The target is a DUF2383 domain-containing protein from Streptomycetaceae.

Target sequence: MLDNTNLRDLIRRWRATPESTAALFGEASDAIRATAATKERVLYPAVREADPSRAGLVDSVIAQNRRIEGFLSVAERLGPHGIGFQDEAQEAAAATDGLLVHERRDILPALDRLSPEERERLDDDYRTAWVDVSTKLAATRATRDPRGNTGTPGTADASH

Starting binder sequence: METAAERMLRVYDEFRKGAEKEMKKYVKENPGASPEERKKFERYLNKTARRLIRFFLRGELEEEEEE

Computed backbone of the complex, before any changes:
Amino acid sequence: MLDNTNLRDLIRRWRATPESTAALFGEASDAIRATAATKERVLYPAVREADPSRAGLVDSVIAQNRRIEGFLSVAERLGPHGIGFQDEAQEAAAATDGLLVHERRDILPALDRLSPEERERLDDDYRTAWVDVSTKLAATRATRDPRGNTGTPGTADASH
Amino acid sequence: METAAERMLRVYDEFRKGAEKEMKKYVKENPGASPEERKKFERYLNKTARRLIRFFLRGELEEEEEE
């Protein structure tokens, strides 16, 4: 949950080449957005409560999430072949990497103040929130872009 | 003491319930949607959400295997 190994691995694969940046953009964008929403719902409130002196740091990370989402939104609008897409996607990737470092260094230590029972409850809440966030995000994307981030595959109904 | 497999099954059950809720919401908000539009929405919903849930769970399984 909190080591973000899977997100860092996805971002590494995503930013590796211009081709992977375009091909993995939808998956990376969804993972970043779902992670931010889940942390804002569950993790960051727990950090504020456990250590109120870190509230400014939490505010800073939330603001960075909005900036990252801005980069993602511009890249989405440009499309994977649009001028500027690679720059916006790479900005989002770099900003996410920096946020994860900042979070591990300056945010997550507050969790040391939790009892084992509180920590277990946080982990369960985070997992439950992830499922809820993911389904809502998927529903929103399905409503706004029913073809998805990839074009419809060639259909067998392309009769001659 | 929930095993990794039991945790995965519980998460997928929660996903199934959440997806049903989102499908009901879609139908309520889009009463004019054709059967084809409903099927496309359902397919996209399930594909996208399932990918995100596997992404999350893969990270948890890898942590347990390393330990």

All structures and binding effects described here are predicted by computation, and none has been measured.

## Step 1: A19I

The binder's Ala19, in its first helix, only grazes the target's Thr135. What does a larger, branched side chain do here, as in A19I?

The mutation is expected to enhance affinity, and it is kept. Ile19 still only grazes Thr135, but the binder's Phe15 now packs against the target's Trp130, Val131 and Ser134, while the binder's Ala49 and Leu52 give up some contacts. The benefit may be indirect, through a shift in how the helices sit.

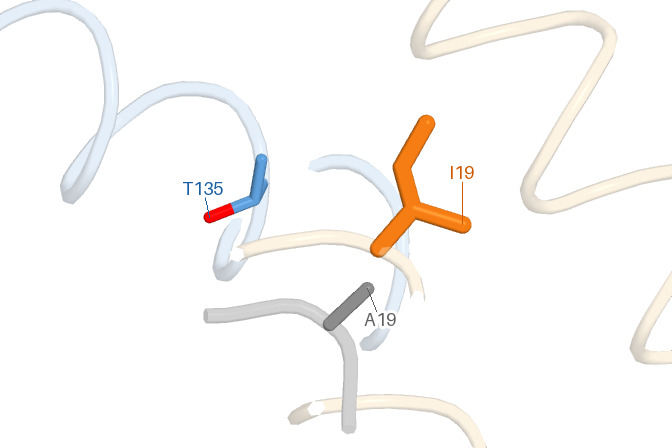
A19I beside the target's Thr135, with the old side chain in gray, the new one in orange and target residues in blue. The close-ups each come from a single predicted structure, whose polar contacts are dashed; the description keeps to bonds found in a majority of the models.

## Step 2: I19K, E22D, L45F

The binder's Ile19 brushes the target's Thr135, Glu22 lies against Thr135, Lys136 and Ala139, and Leu45, in the second helix, covers Ala138 and Ala139. How do I19K, E22D and L45F fare together?

They bring a large predicted loss, with no reliable model of the complex. A new charge, a shorter reach or a bulky ring could each disturb the fit against this target helix.

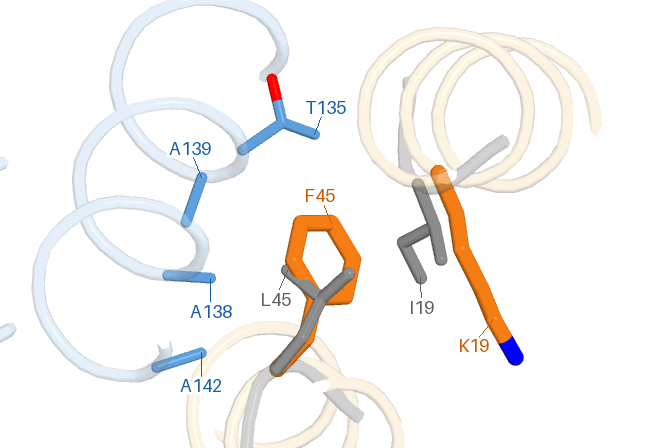
L45F and I19K with the target's Thr135, Ala138, Ala139 and Ala142.

## Step 3: R51Q, F55V, F56L

In the binder's second helix, Arg51 meets the target's Glu27, Phe55 nestles among Asn6, Leu7, Leu10, Ala31 and Trp130, and Phe56 touches Met1, Arg127 and Trp130. What follows from R51Q, F55V and F56L?

This variant is expected to be a much weaker binder, and its placement is uncertain. Smaller side chains probably cannot fill the space of the rings, though losing the arginine may also matter.

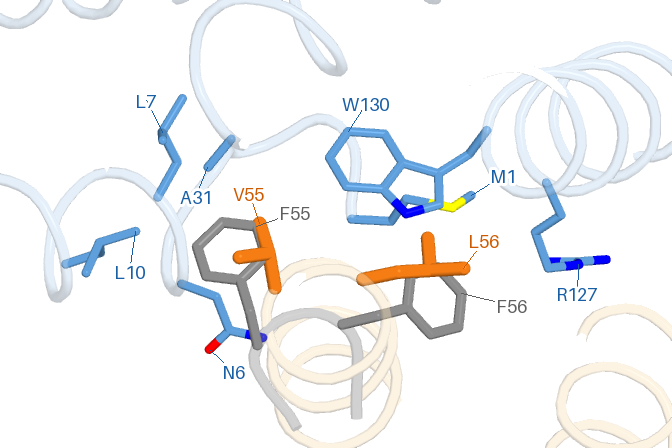
F55V and F56L with the target's Met1, Asn6, Leu7, Leu10, Ala31, Arg127 and Trp130.

## Step 4: E22Q

The binder's Glu22 rests on the target's Thr135, Lys136 and Ala139. What happens when E22Q removes its charge but preserves its shape?

Predicted binding is about the same, so the mutation is not adopted here. Gln22 touches the same residues, suggesting that the charge matters little despite the nearby lysine.

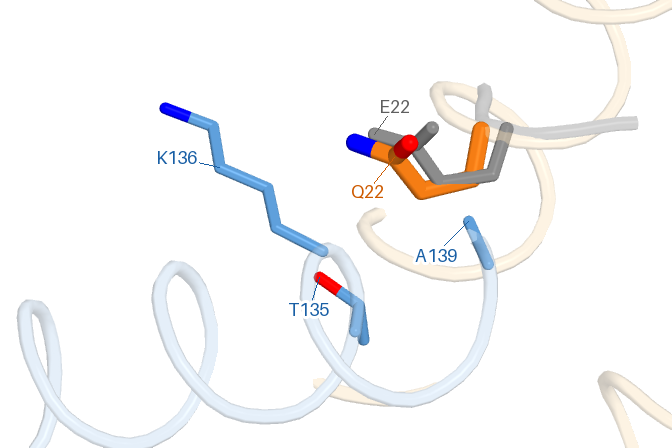
E22Q against the target's Thr135, Lys136 and Ala139.

## Step 5: E22Q, Y44N, R51S

The binder's Tyr44 leans on the target's Arg141 and Ala142, and Arg51 on the target's Glu27. What if Y44N and R51S accompany E22Q?

The combination is computed to be favorable, and all three mutations join the best design so far. Gln22 preserves the glutamate's contacts, Asn44 retains only Ala142, and Ser51 hardly reaches Glu27. Elsewhere, the binder's Leu52 gains packing with the target's Trp130, while Arg7 leaves the target's Arg127. Since E22Q alone is neutral, the gain probably involves position 44 or 51, but the contacts do not clearly explain it.

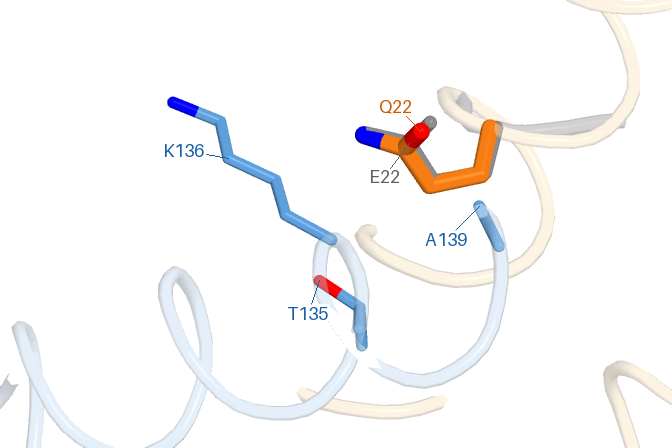
E22Q, one of this step's mutations, with the target's Thr135, Lys136 and Ala139.

## Step 6: L45G

The binder's Leu45 covers the target's Ala138 and Ala139. What is the effect of removing its side chain with L45G?

The mutation is expected to reduce affinity sharply, and no dependable bound arrangement emerges. Glycine presumably leaves the alanines' nonpolar surface uncovered, and its flexibility may also loosen the binder's helix.

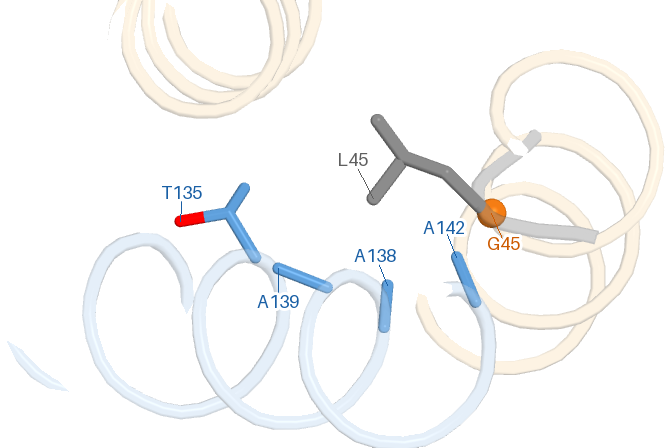
L45G with the target's Thr135, Ala138, Ala139 and Ala142.

## Step 7: S51T, L52I, F56R

The binder's Ser51 skims the target's Glu27, Leu52 sits against Asp30, Trp130 and Ser134, and Phe56 against Met1, Arg127 and Trp130. Where do S51T, L52I and F56R lead?

They give a far poorer predicted binder that cannot be placed with confidence. An arginine at 56 could repel the target's Arg127, and threonine and isoleucine, which branch near the backbone, can be awkward in a helix. These possibilities cannot be separated here.

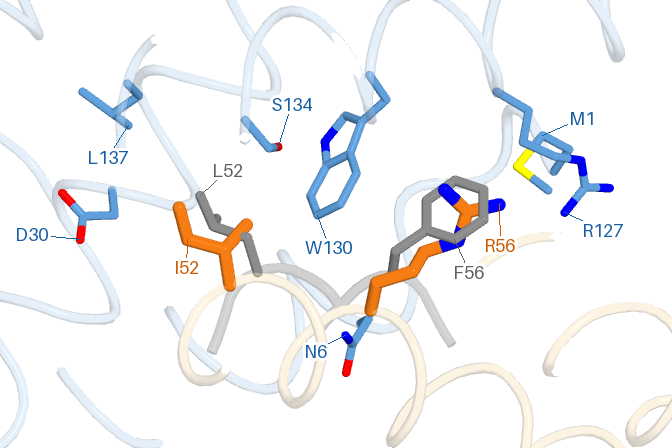
L52I and F56R among target residues including Met1, Asp30, Arg127, Trp130 and Ser134.

## Step 8: G18M, S51E, E60Q

The binder's Gly18, Ser51 and Glu60 make only glancing contact with the target's Thr135, Glu27 and Met1, respectively. How much do G18M, S51E and E60Q matter?

Together they are computed to be strongly unfavorable, leaving no trustworthy contacts to inspect. Methionine may lack room where glycine fits, or the new glutamate may repel Glu27. A light contact need not mean that a position is free to vary.

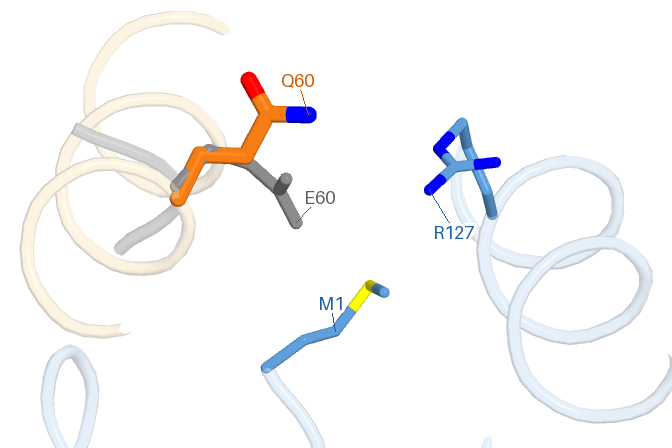
E60Q near the target's Met1 and Arg127, with the variant laid onto the earlier design's pose.

## Step 9: L52Y

The binder's Leu52 lies between target helices, touching Asp30 on one and Trp130 and Ser134 on another. How does an aromatic ring, from L52Y, suit this spot?

The predicted loss is large, and the binding geometry becomes uncertain. Here a single mutation is responsible. Tyrosine, with its rigid ring and polar tip, is probably too large for a space that leucine fits.

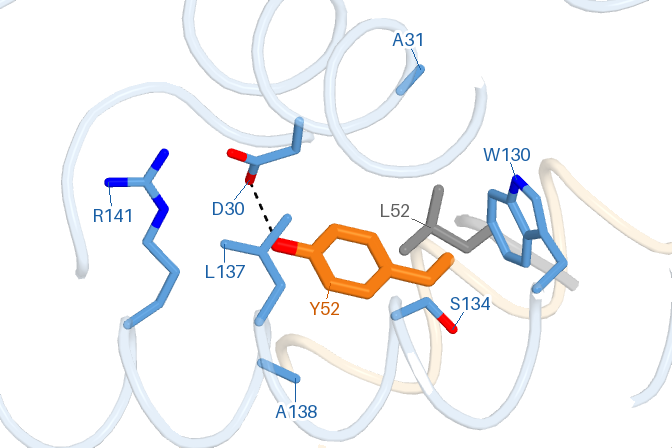
L52Y among target residues including Asp30, Ala31, Trp130, Ser134 and Leu137.

## Step 10: F55D, E62L

The binder's Phe55 packs among the target's Leu7, Leu10, Ala31 and Trp130 and makes a backbone hydrogen bond to Asn6, while Glu62 brushes the target's Thr5 and Asn6. What comes of F55D with E62L?

A much weaker binder is expected, with no convincing docked structure. The likelier cause is F55D, since burying a carboxylate among nonpolar side chains is costly, but E62L is not tested separately.

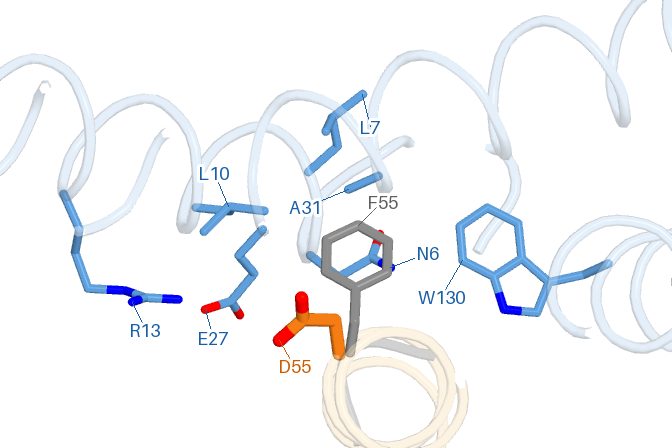
F55D with the target's Asn6, Leu7, Leu10, Arg13, Glu27, Ala31 and Trp130.

## Step 11: E14Q, L45M, S51A

The binder's Glu14 touches the target's Val131, Leu45 covers Ala138 and Ala139, and Ser51 just reaches Glu27. Do E14Q, L45M and S51A shift the balance?

Predicted affinity is essentially unchanged, and the mutations are set aside. Each new residue keeps its predecessor's contacts, so methionine seems an adequate nonpolar substitute at 45. Added contacts elsewhere, including a salt bridge from the binder's Arg10 to the target's Asp124, bring no net gain.

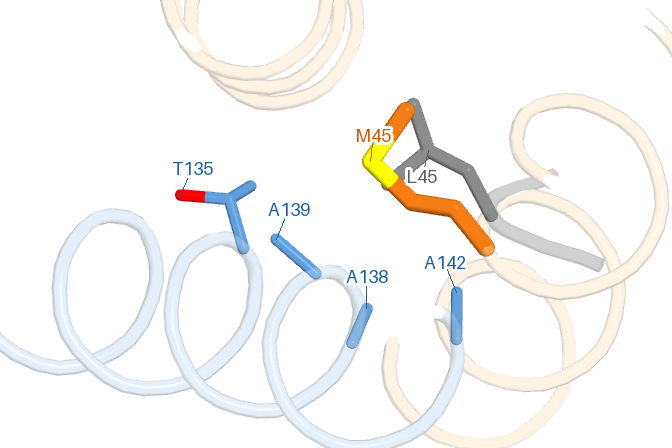
L45M with the target's Thr135, Ala138, Ala139 and Ala142.

## Step 12: R38I

Arg38, early in the binder's second helix, has no lasting contact with the target. What does R38I do?

It is computed to be neutral and is not kept. Ile38 also stays clear of the target, which probably explains the indifference.

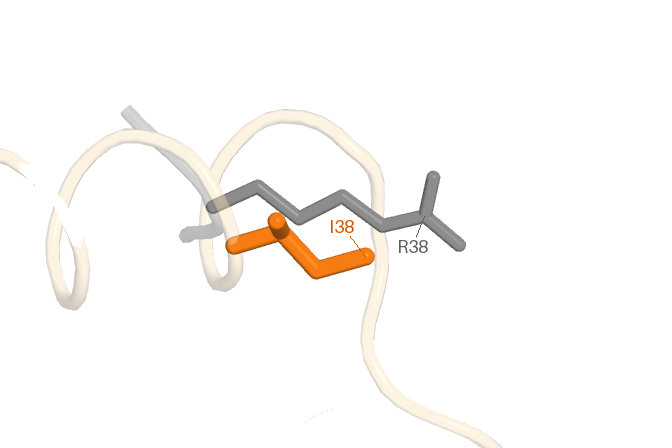
R38I, with no target residue close enough to draw.

## Step 13: Q22E, A49Y, F55M

The binder's Gln22 rests on the target's Thr135, Lys136 and Ala139, Ala49 grazes Ala138, and Phe55 fills the patch around Leu7, Leu10 and Trp130. What should we expect from Q22E, A49Y and F55M?

The set is expected to reduce affinity greatly, and the complex cannot be modelled reliably. Glutamate and glutamine appear interchangeable at 22 in step 4, so suspicion falls on crowding by Tyr49 or the missing ring at 55.

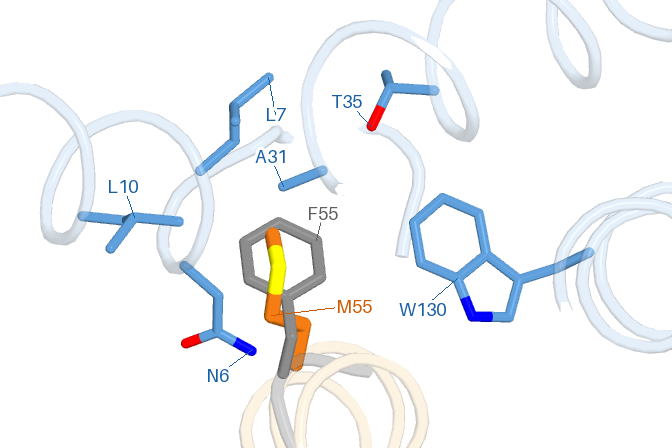
F55M with the target's Asn6, Leu7, Leu10, Ala31, Thr35 and Trp130.

## Step 14: L45Q, L52M, E62Y

The binder's Leu45 contacts the target's Ala138 and Ala139, Leu52 meets Asp30, Trp130 and Ser134, and Glu62 skims Thr5 and Asn6. How does the design respond to L45Q, L52M and E62Y?

It becomes a poorer predicted binder. Met52 keeps the leucine's partners, but Gln45 holds only Ala138, Tyr62 finds no steady partner, and the binder's Glu63 loses its hydrogen bond to the backbone of the target's Met1. A polar amide against the alanine patch may contribute, though no mutation is isolated.

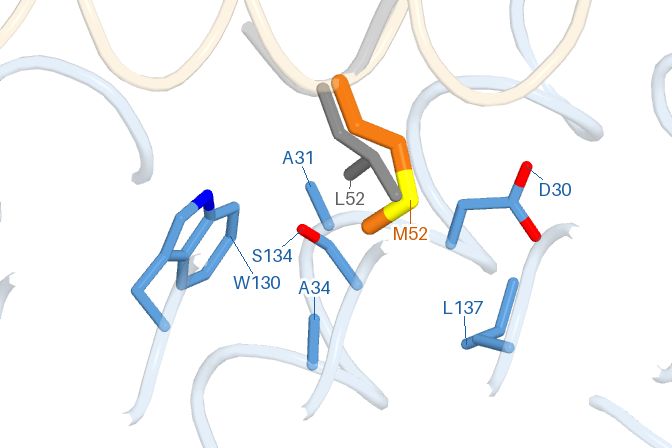
L52M with the target's Asp30, Ala31, Ala34, Trp130, Ser134 and Leu137.

## Step 15: R7Y, L45V

In the best design so far, still that of step 5, Arg7 has no steady target partner, and Leu45 covers the target's Ala138 and Ala139. What do R7Y and L45V bring?

They bring a predicted gain, and both are carried forward. Tyr7 packs against the target's Arg127, while Val45 retains only Ala138. The binder's Glu14 also reaches Arg127, and its Glu60 settles on the target's Met1. Offering Arg127 a ring in place of a like charge is a plausible benefit, although valine may share the credit.

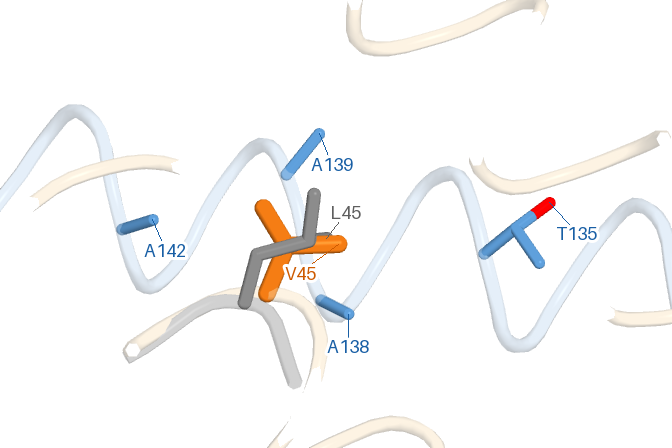
L45V with the target's Thr135, Ala138, Ala139 and Ala142.

## Step 16: A5R

Ala5, near the start of the binder's first helix, makes no consistent target contact. Does A5R make a difference?

The variant is expected to be a stronger binder and becomes the best design so far. Arg5 has no steady target contact either, although the binder's distant Phe41 gains packing with the target's Thr143. The contacts offer no direct explanation.

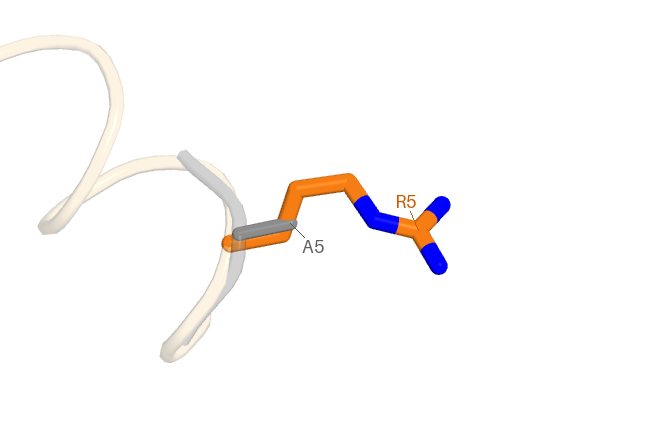
A5R, with no target residue near enough to show.

## Step 17: G59P

Gly59, late in the binder's second helix, lightly touches the target's Met1 and Asn6. What happens when G59P stiffens the backbone?

Predicted binding holds about level, and glycine stays. Pro59 brushes only Asn6. Proline often disrupts helices, but may be tolerated here because it comes after the main packing residues.

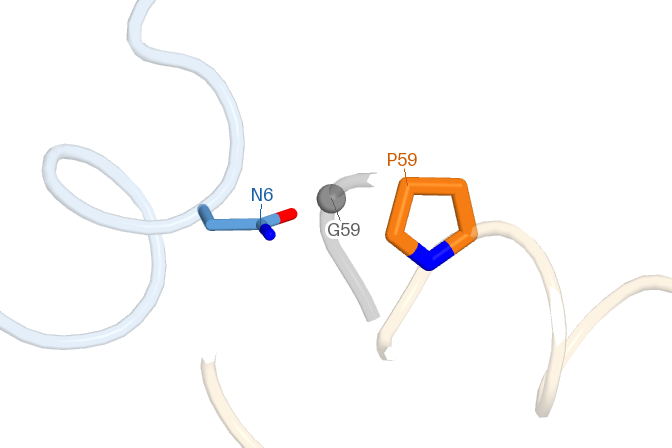
G59P near the target's Asn6, with the old binder laid onto the new pose.

## Step 18: P35K

Pro35, at the beginning of the binder's second helix, does not engage the target. How does P35K fare?

No appreciable change in affinity is predicted, so proline remains. Lys35 likewise finds no target partner, and its charge probably faces solvent.

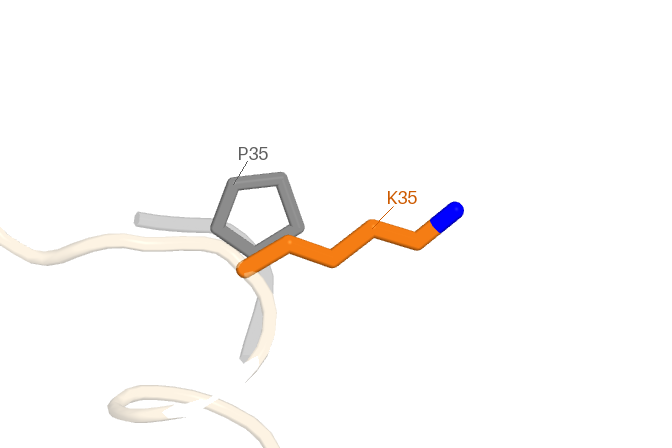
P35K, with no target residue within drawing range.

## Step 19: M8I

Met8, in the binder's first helix, lacks any stable target contact. What is the result of M8I?

The two designs are expected to bind about equally, and the mutation is left out. Ile8 stays off the target, and a new backbone hydrogen bond between the binder's Phe56 and the target's Asn6 brings no evident advantage.

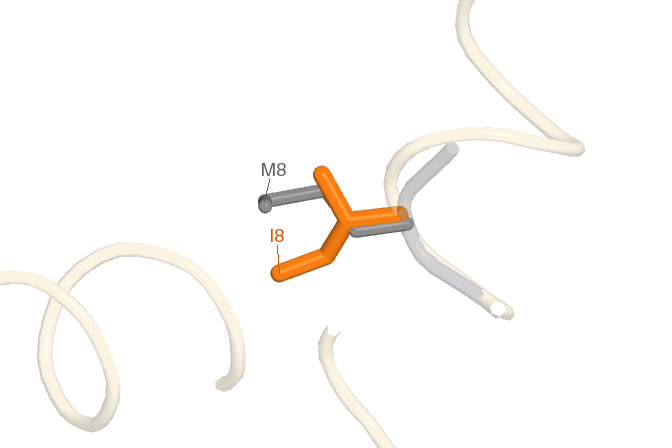
M8I, with no target residue close enough to appear.

## What this target wants

The best design overall comes from step 16. It carries A5R, R7Y, A19I, E22Q, Y44N, L45V and R51S, and is a far better predicted binder than the start, with a confidently modelled interface.

Final binder sequence: METAREYMLRVYDEFRKGIEKQMKKYVKENPGASPEERKKFERNVNKTARSLIRFFLRGELEEEEEE

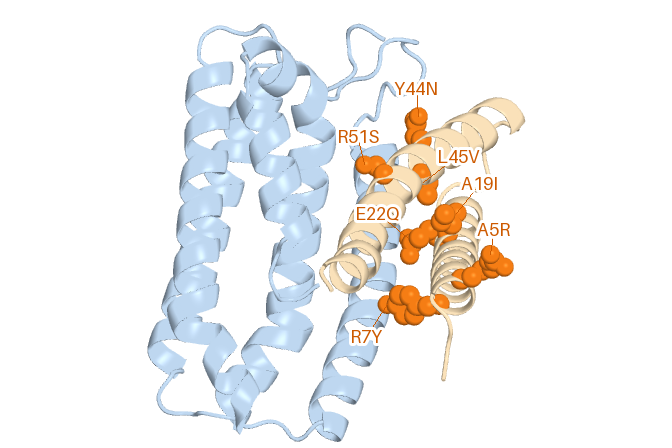
The whole final complex, with the target in pale blue, the binder in pale orange and side chains that differ from the start as orange spheres.

The predictions favor a nonpolar core around the target's Trp130, formed by the binder's Phe15, Leu52, Phe55 and Phe56, with Phe55 also reaching the target's Leu7 and Leu10. Position 45 appears to need a medium-sized nonpolar side chain over the target's Ala138, such as valine, leucine or methionine.

Around this core, the favored design meets the target's Arg127 with packing from Tyr7 and Val11 and a salt bridge from Glu14. The binder's Phe41 covers the target's Ala139, Ala142 and Thr143. Glutamine or glutamate serves at 22, small polar residues suffice at 44 and 51, and Ile19 and Arg5 seem to help indirectly.

The predictions argue most clearly against glycine at 45 and tyrosine at 52. With less certainty, because the mutations come in groups, they also discourage replacing the rings at 55 and 56, putting charge into the core, and adding bulk at 18 or 49.